Nanobody designs against a DUF3168 protein

The target was the DUF3168 domain containing protein from Laribacter hongkongensis.

Target sequence: MASPEEKLVAAVSPLCAGRLFPDFAPLGTLRPYAIWQQVGGTDVVFVDGDTADQLGVRFQIEVWADTRQQASMLMRQIAATLSAPPVLAESQGGAAARTDDANLRGSMQDFIIWGDA

Starting nanobody, numbered sequentially along the chain: QVQLQESGGGLVQAGESLRLSCAASGGTSSIDVMGWFRQAPGKEREFVASILWNGNTAYAMDFVKGRFTISRDNSKNTLYLQMNSLKPEDTAVYYCAAIDKRFSGGIYFRQEYWGQGTQVTVSS

Here is the predicted structure of the unmutated complex.
């Protein structure tokens, strides 16, 4: 069984040709690319035995692209993939994004993903 | 504007330790995450470790796990990198970086800030 982070990476990485990074993308990364951050978690749920069976984690995903349309389209694809089996993520919020120099257009959206502790 | 100043670099022998510091100043209220990168001569700058500025979540690359520890002191607006068991391949200029995120008018704005770097040299 996969952790929430493992589920996120497995689902999202193919959608951006492997250009998925925690917190920072390397300088010169080809667009589009994605960034993820773990921005919170939920309480561990005990079902039986001595160890937690499930962990809910809140992630923020950023998509960065050359155009707003490209960023929006990739985020819609990510959200659709994460919301479907096997991940079944809960989508939370979302907004357009840009860099201060306006070189990149982006989208940011949060997801709650459940998985093994 | 955020300003970042690294310190703590130097020349050490393999197996020794160094602690890098990065002091953040200016408009730091919207800093989201800070981190360390390094660049060896003739190589691209590579990510080392990062930490969420207002949370407890840190991330480090496998090549430094167990040897380097990232931490912060928000009362001093300072990021640290404790580097233990240093190897010659750790020789590089180490850069501090910060991500500023602001939400305004229904849109997120992201800006990266970088320090000027501090040299770490590990001799065998």
């Amino acid at each position: 069984m996969a952790s929430p982070e493992e589920k996120l990476v497995a689902a999202v990485s193919p959608l951006c040709a492997g250009r998925l990074f925690p917190d920072f993308a390397p300088l010169g990364t080809l667009r589009p690319y994605a960034i993820w951050q773990q921005v919170g978690g939920t309480d561990v749920v005990f079902v039986d035995g001595d160890t937690a069976d499930q962990l809910g984690v809140r992630f923020q995903i950023e998509v960065w692209a050359d155009t707003r349309q490209q960023a929006s389209m990739l985020m819609r694809q990510i959200a659709a993939t994460l919301s479907a089996p096997p991940v079944l993520a809960e989508s939370q919020g979302g907004a357009a994004a840009r860099t201060d120099d306006a070189n990149l257009r982006g989208s940011m959206q949060d997801f709650i993903i459940w998985g093994d502790a | 504007q955020v300003q970042l100043q690294e310190s703590g670099g130097g020349l050490v022998q393999a197996g020794e330790s160094l602690r890098l510091s990065c002091a953040a100043s200016g408009g730091t209220s919207s800093i989201d995450v800070m981190g360390w990168f390094r660049q060896a001569p003739g190589k691209e700058r590579e990510f080392v470790a990062s930490i969420l500025w207002n949370g407890n979540t840190a991330y480090a690359m496998d090549f430094v796990k167990g040897r380097f520890t990232i931490s912060r002191d928000n009362s001093k607006n300072t990021l640290y990198l404790q580097m233990n068991s240093l190897k010659p391949e750790d020789t590089a200029v180490y850069y501090c970086a910060a991500i500023d995120k602001r939400f305004s008018g229904g849109i997120y704005f992201r800006q990266e800030y970088w320090g000027q770097g501090t040299q770490v040299t590990v001799s065998s």

All structures and binding effects described here were computed, not measured.

The first design changed the nanobody's Ile99→Lys and Tyr108→His, both in CDR3, and ranked far lower than the start. Ile99 had rested against target Phe24. Tyr108 had touched target Ala95, Ala97 and Met108 while its backbone hydrogen-bonded to the strand residues Ala96 and Arg98. The variant could not be placed reliably, perhaps because both changes put polar groups against nonpolar surfaces.

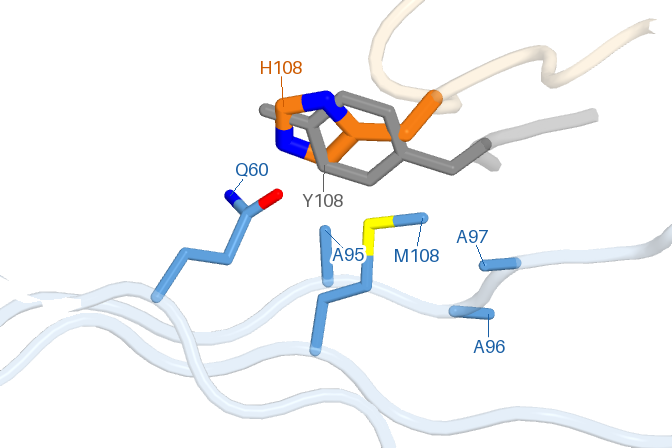
Tyr108→His near target Gln60, Ala95 to Ala97 and Met108, with the old side chain gray, the new one orange and the target's residues blue. In every panel, a dashed line is a polar contact in that particular model; the text counts only contacts that most of the models share.

With Ser50→Asn in CDR2 and Arg102→Gln in CDR3, computed binding went down sharply. Ser50 had hydrogen-bonded to target Asp23, and Arg102 had formed a salt bridge with target Asp100. Asparagine may be too large for the serine's place, and glutamine cannot supply the charge. With no dependable model of the complex, neither explanation could be checked.

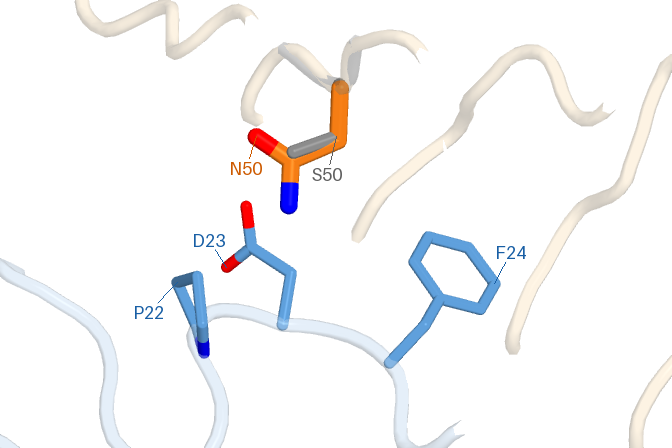
Ser50→Asn overlaid on the earlier pose, beside target Pro22, Asp23 and Phe24.

The design carrying Ile107→Ser and Phe109→Asp in CDR3 was predicted to bind more weakly than the start. Ile107 had lain against target Ala97 and Arg98, whereas serine touched Ala96. Asp109 kept the contact with target Arg98 and added a salt bridge to it. Other contacts formed too, but the nanobody's Val33 lost target Phe24, and its Lys101 lost target Gln37 and Met108. The new polar interactions apparently did not repay the lost packing.

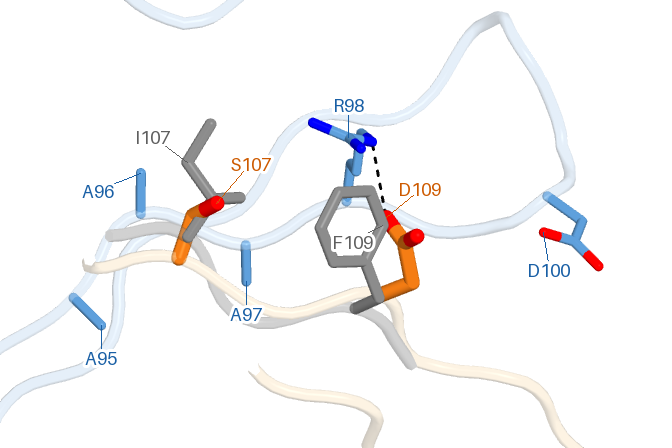
Ile107→Ser and Phe109→Asp beside target Ala95 to Arg98 and Asp100.

Val33→Gly in CDR1, together with Ile107→Val, was far inferior by the score. Val33 had been in contact with target Asp23 and Phe24, and Ile107 with target Ala97 and Arg98. Both changes removed nonpolar bulk, which may have loosened two separate parts of the interface. The binding arrangement was left uncertain.

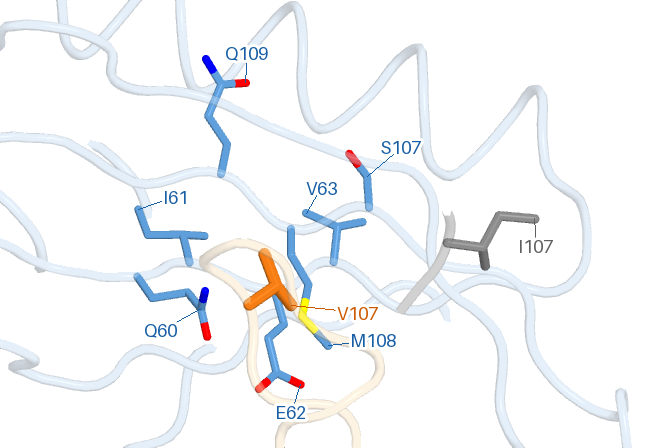
Ile107→Val overlaid on the earlier pose, with target Gln60 to Val63 and Ser107 to Gln109.

Next came Tyr108→Phe and Phe109→Ala, and predicted binding was reduced. Phe108 kept the backbone hydrogen bonds and the contacts with target Ala97 and Met108, trading Ala95 for Gln60 and Glu62. Ala109 only grazed target Arg98, which the phenyl ring had leaned on, so a methyl group seemed too small for the site. Elsewhere, the nanobody's Phe47 shifted from target Phe24 to Pro22, and its Lys101 lost target Met108.

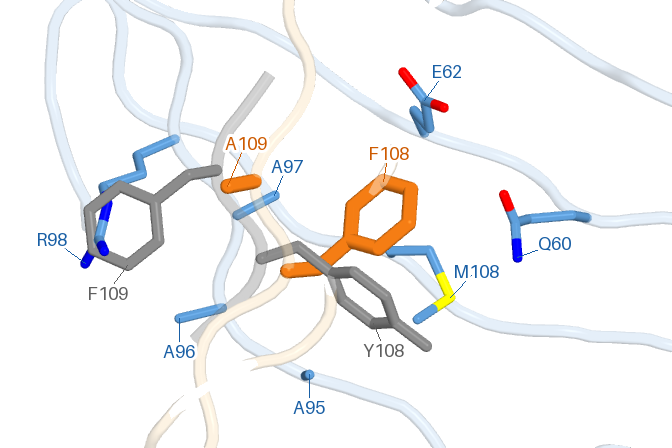
Tyr108→Phe and Phe109→Ala with target Gln60, Glu62, Ala95 to Arg98 and Met108.

Combining Leu52→Tyr in CDR2 with Gly106→His in CDR3 gave a design that ranked much lower. Leu52 had only brushed target Gln37 and Gln38, and Gly106 had been just within reach of target Ala95 and Ala96. No trustworthy pose emerged, and the loss of such light contacts does not explain that. The rings may have crowded the interface, or the loop may have needed glycine's flexibility.

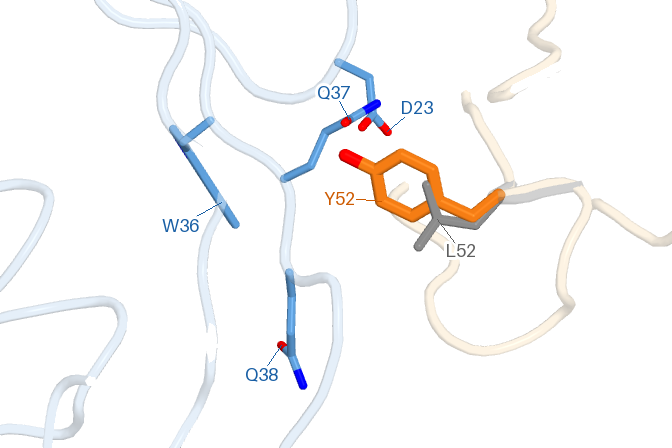
Leu52→Tyr overlaid on the earlier pose, near target Asp23 and Trp36 to Gln38.

Computed binding also fell steeply with Asp32→Tyr in CDR1 and Phe103→Glu in CDR3. Asp32 had hydrogen-bonded to target Gln37, an interaction that the much longer tyrosine might not reproduce. Phe103 had hardly touched target Ala95, though glutamate would bring a charge toward that nonpolar spot. The modelled complex was too uncertain to show new contacts.

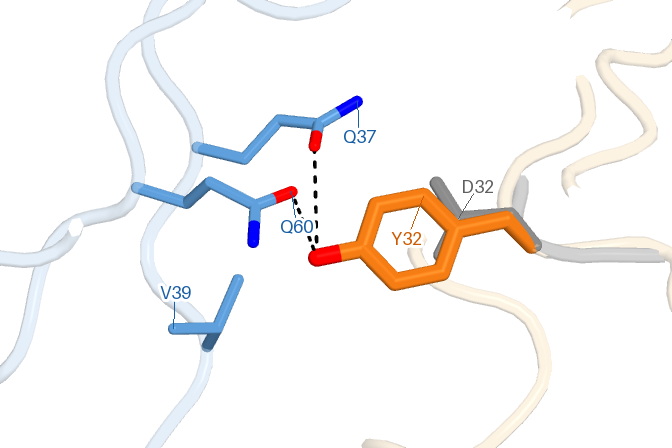
Asp32→Tyr near target Gln37, Val39 and Gln60.

A design with Lys101→Arg and Arg110→Gln, both in CDR3, was predicted to bind far more weakly. Both original residues had formed salt bridges with target Glu62. Lys101 had also hydrogen-bonded to target Gln37 and Gln60, while Arg110 lay against target Trp64 and hydrogen-bonded to the backbone of Asp23, Arg98 and Asp100. No reliable pose was found. Removing one charge and reshaping the other plausibly disrupted this network.

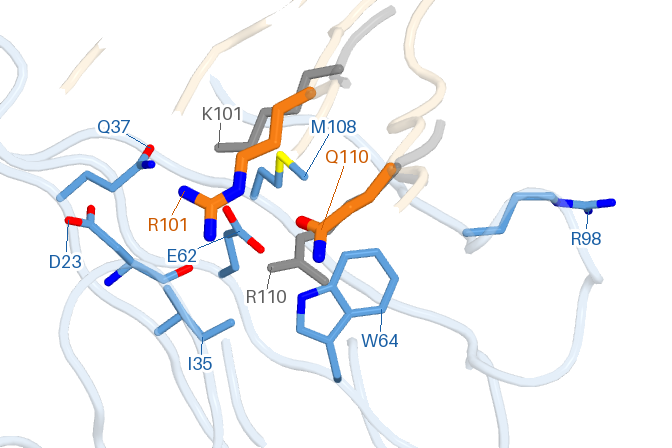
Arg110→Gln and Lys101→Arg overlaid on the earlier pose, with target Asp23, Gln37, Glu62, Trp64, Arg98 and Met108.

Leu52→Arg paired with Phe103→Ile ranked far below the start. The original residues had made only glancing contacts, Leu52 with target Gln37 and Gln38 and Phe103 with target Ala95. A long, charged arginine may have fitted poorly beside that strand, but the complex could not be modelled with confidence and the contacts left the drop unexplained.

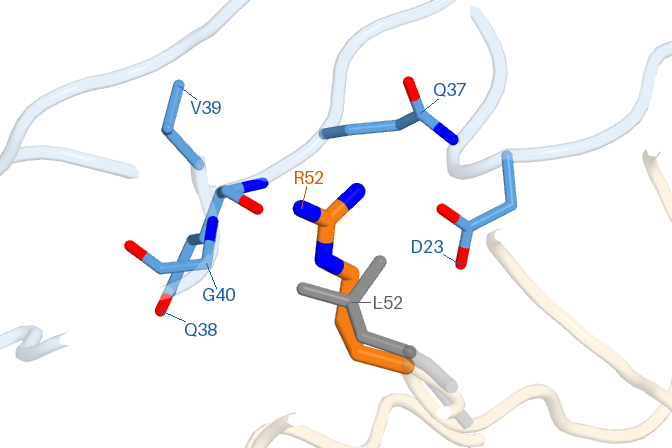
Leu52→Arg near target Asp23 and Gln37 to Gly40.

For Ile107→Trp with Arg110→Tyr, predicted binding was greatly reduced. Tyrosine could in principle lie against target Trp64 as arginine had, but it could not keep the salt bridge to target Glu62. Tryptophan was also much bulkier than the isoleucine that had met target Ala97 and Arg98. Either could account for the lack of a well-defined pose.

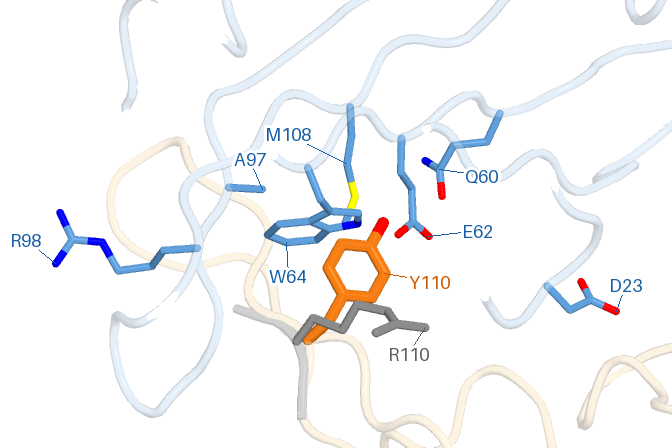
Arg110→Tyr overlaid on the earlier pose, with target Asp23, Glu62, Trp64, Arg98 and Met108.

Changing Tyr59→Gly in CDR2 and Gly106→Arg made the design markedly inferior by the score. Tyr59 had packed against target Pro22, a favorable pairing of rings that glycine cannot offer. Arginine added bulk and charge where Gly106 had skimmed target Ala95 and Ala96. The position of the nanobody became uncertain, and the two effects could not be separated.

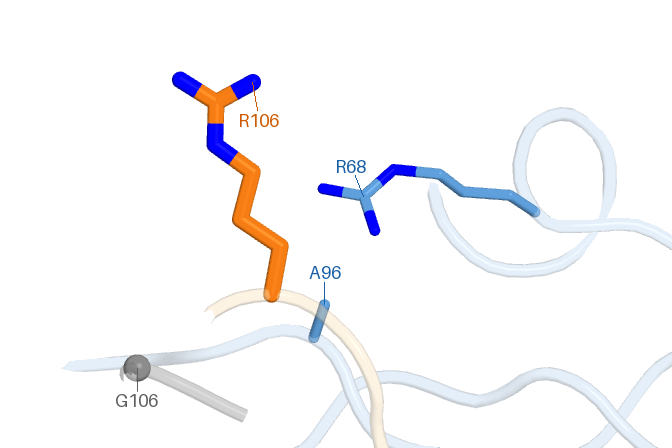
Gly106→Arg overlaid on the earlier pose, near target Arg68 and Ala96.

When the nanobody received Val33→Tyr and, in CDR3, Ala97→Glu, computed binding went down a long way. Both original side chains had touched target Phe24, and Val33 had also met target Asp23. No convincing complex was predicted. Tyrosine may have filled the space that Phe24 needed, while glutamate would have placed a charge against its ring.

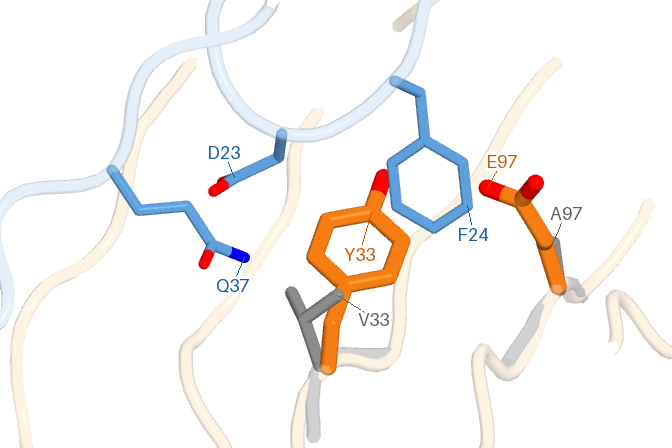
Val33→Tyr and Ala97→Glu overlaid on the earlier pose, with target Asp23, Phe24 and Gln37.

The pair Gly35→Tyr in CDR1 and Leu52→Val ranked far lower as well. Gly35 had sat at the edge of contact with target Phe24, so a large ring there could have blocked the same space. Valine shortened a side chain that had scarcely reached target Gln37 and Gln38. Without a credible pose, crowding remained only an inference.

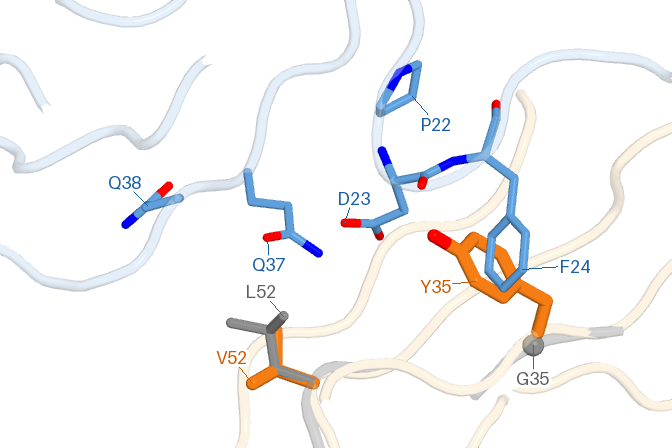
Gly35→Tyr and Leu52→Val overlaid on the earlier pose, with target Pro22 to Phe24, Gln37 and Gln38.

With Tyr108→Phe and Phe109→Ile, predicted binding was improved, and both changes were carried forward in the best design so far. Phe108 no longer touched target Ala95 but retained Ala97, Met108 and the backbone hydrogen bonds. Ile109 packed against target Arg98 and also reached Asp100. The earlier Phe108 design with Ala109 differed only at position 109, so isoleucine was superior to alanine there, probably because it covered more surface and its branched shape suits a strand. The effect of Tyr108→Phe alone remained unknown.

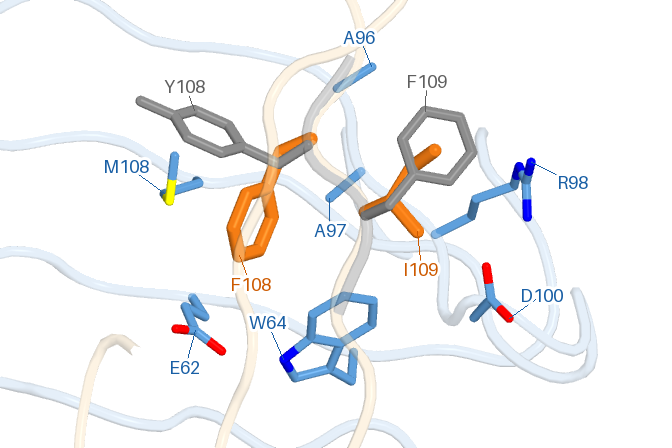
Tyr108→Phe and Phe109→Ile with target Glu62, Trp64, Ala96 to Arg98, Asp100 and Met108.

On that background, Phe108→Arg and Ile109→Lys ranked far lower than the best design so far. Phe108 had covered target Ala97 and Met108, and Ile109 had lain along target Arg98 and Asp100. The variant had no reliable pose. Charged side chains probably suited this packing poorly, and lysine may also have been repelled by Arg98.

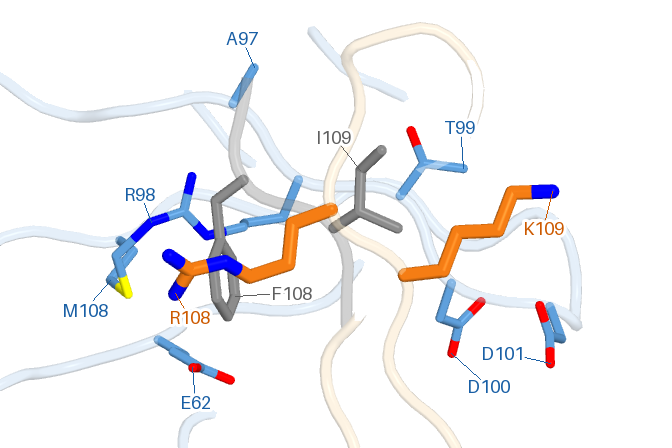
Phe108→Arg and Ile109→Lys with target Glu62, Ala97 to Asp101 and Met108.

The design with Ile109→Ser and Arg110→Gly was predicted to bind much more weakly than the best design so far. Serine offered little to replace isoleucine's packing on target Arg98 and Asp100. Glycine removed the side chain that had met target Glu62 and Trp64, and its flexibility may have weakened the backbone pairing with Arg98 and Asp100. The complex was again poorly defined.

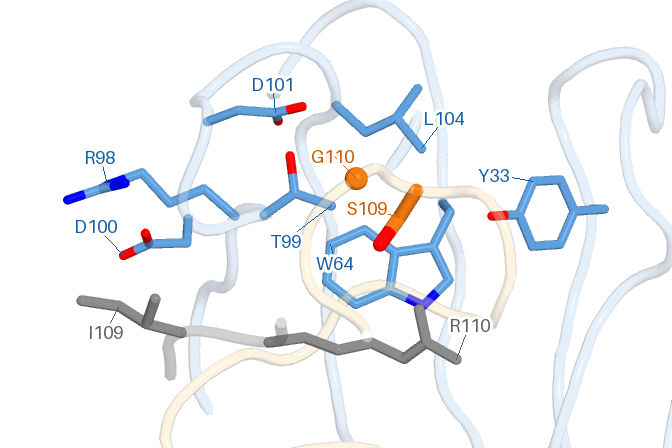
Arg110→Gly and Ile109→Ser overlaid on the earlier pose, near target Trp64 and Arg98 to Asp101.

Asp32→Asn together with Leu52→Gln was superior by the score to the best design so far, and both changes were kept. Asn32 preserved the hydrogen bond to target Gln37 without the charge. Leu52 had touched target Val39 in this background, whereas Gln52 lay against target Gln37 and hydrogen-bonded to the backbone of Gln38, as an amide can do at an exposed strand edge. The nanobody's Phe103 gained target Met108 and its Phe108 gained target Glu62, while its Thr57 lost target Gln38 and its Lys101 lost the hydrogen bond to target Gln37. The new backbone bond may have helped, but neither change was tested alone.

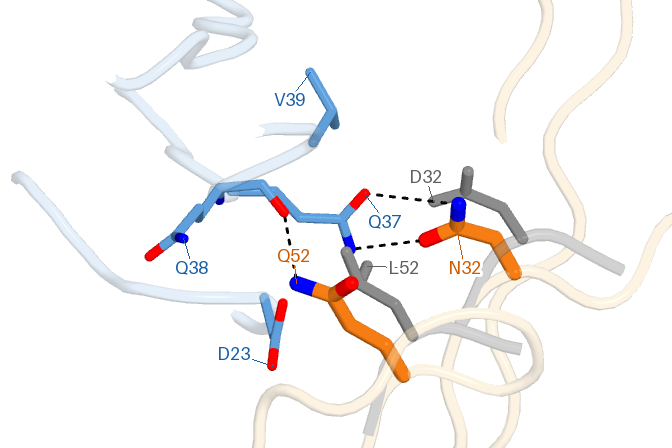
Leu52→Gln and Asp32→Asn with target Asp23 and Gln37 to Val39.

The best design overall therefore carried Asp32→Asn, Leu52→Gln, Tyr108→Phe and Phe109→Ile. It ranked far higher than the start, and its interface was predicted with confidence.

Final sequence: QVQLQESGGGLVQAGESLRLSCAASGGTSSINVMGWFRQAPGKEREFVASIQWNGNTAYAMDFVKGRFTISRDNSKNTLYLQMNSLKPEDTAVYYCAAIDKRFSGGIFIRQEYWGQGTQVTVSS

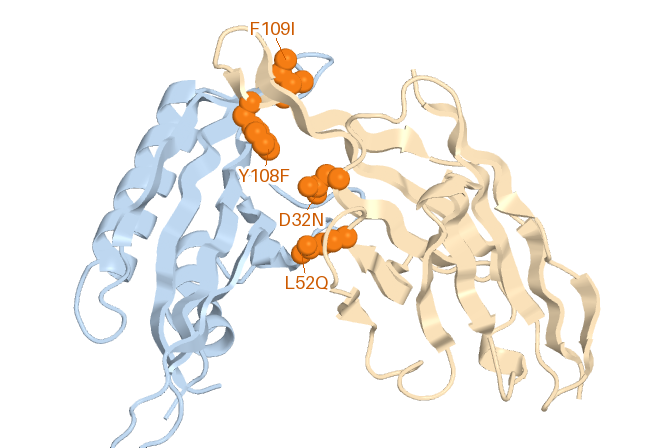
The whole final complex, with the target pale blue, the nanobody pale orange and the side chains that differ from the start as orange spheres.

The predictions favored a CDR3 whose backbone pairs with the target from Ala96 to Asp100, through nanobody positions 108 and 110. That stretch did best with isoleucine at 107, phenylalanine at 108 over target Ala97 and Met108, and isoleucine at 109 against target Arg98 and Asp100. They also favored keeping the nanobody's Lys101 and Arg110 at target Glu62, and its Arg102 at target Asp100. Target Phe24 was best accommodated by the nanobody's nonpolar Val33, Phe37, Ala97 and Ile99, with Ser50 bonding to target Asp23 and Tyr59 covering target Pro22. Neutral amides at nanobody positions 32 and 52 suited target Gln37 and Gln38.

Because changes came in pairs, the warnings about single positions are tentative. The predictions disfavored adding bulk or charge around target Phe24, enlarging the nanobody's Gly35 or Gly106, replacing its Arg110, and putting small or charged side chains at its positions 107 to 109.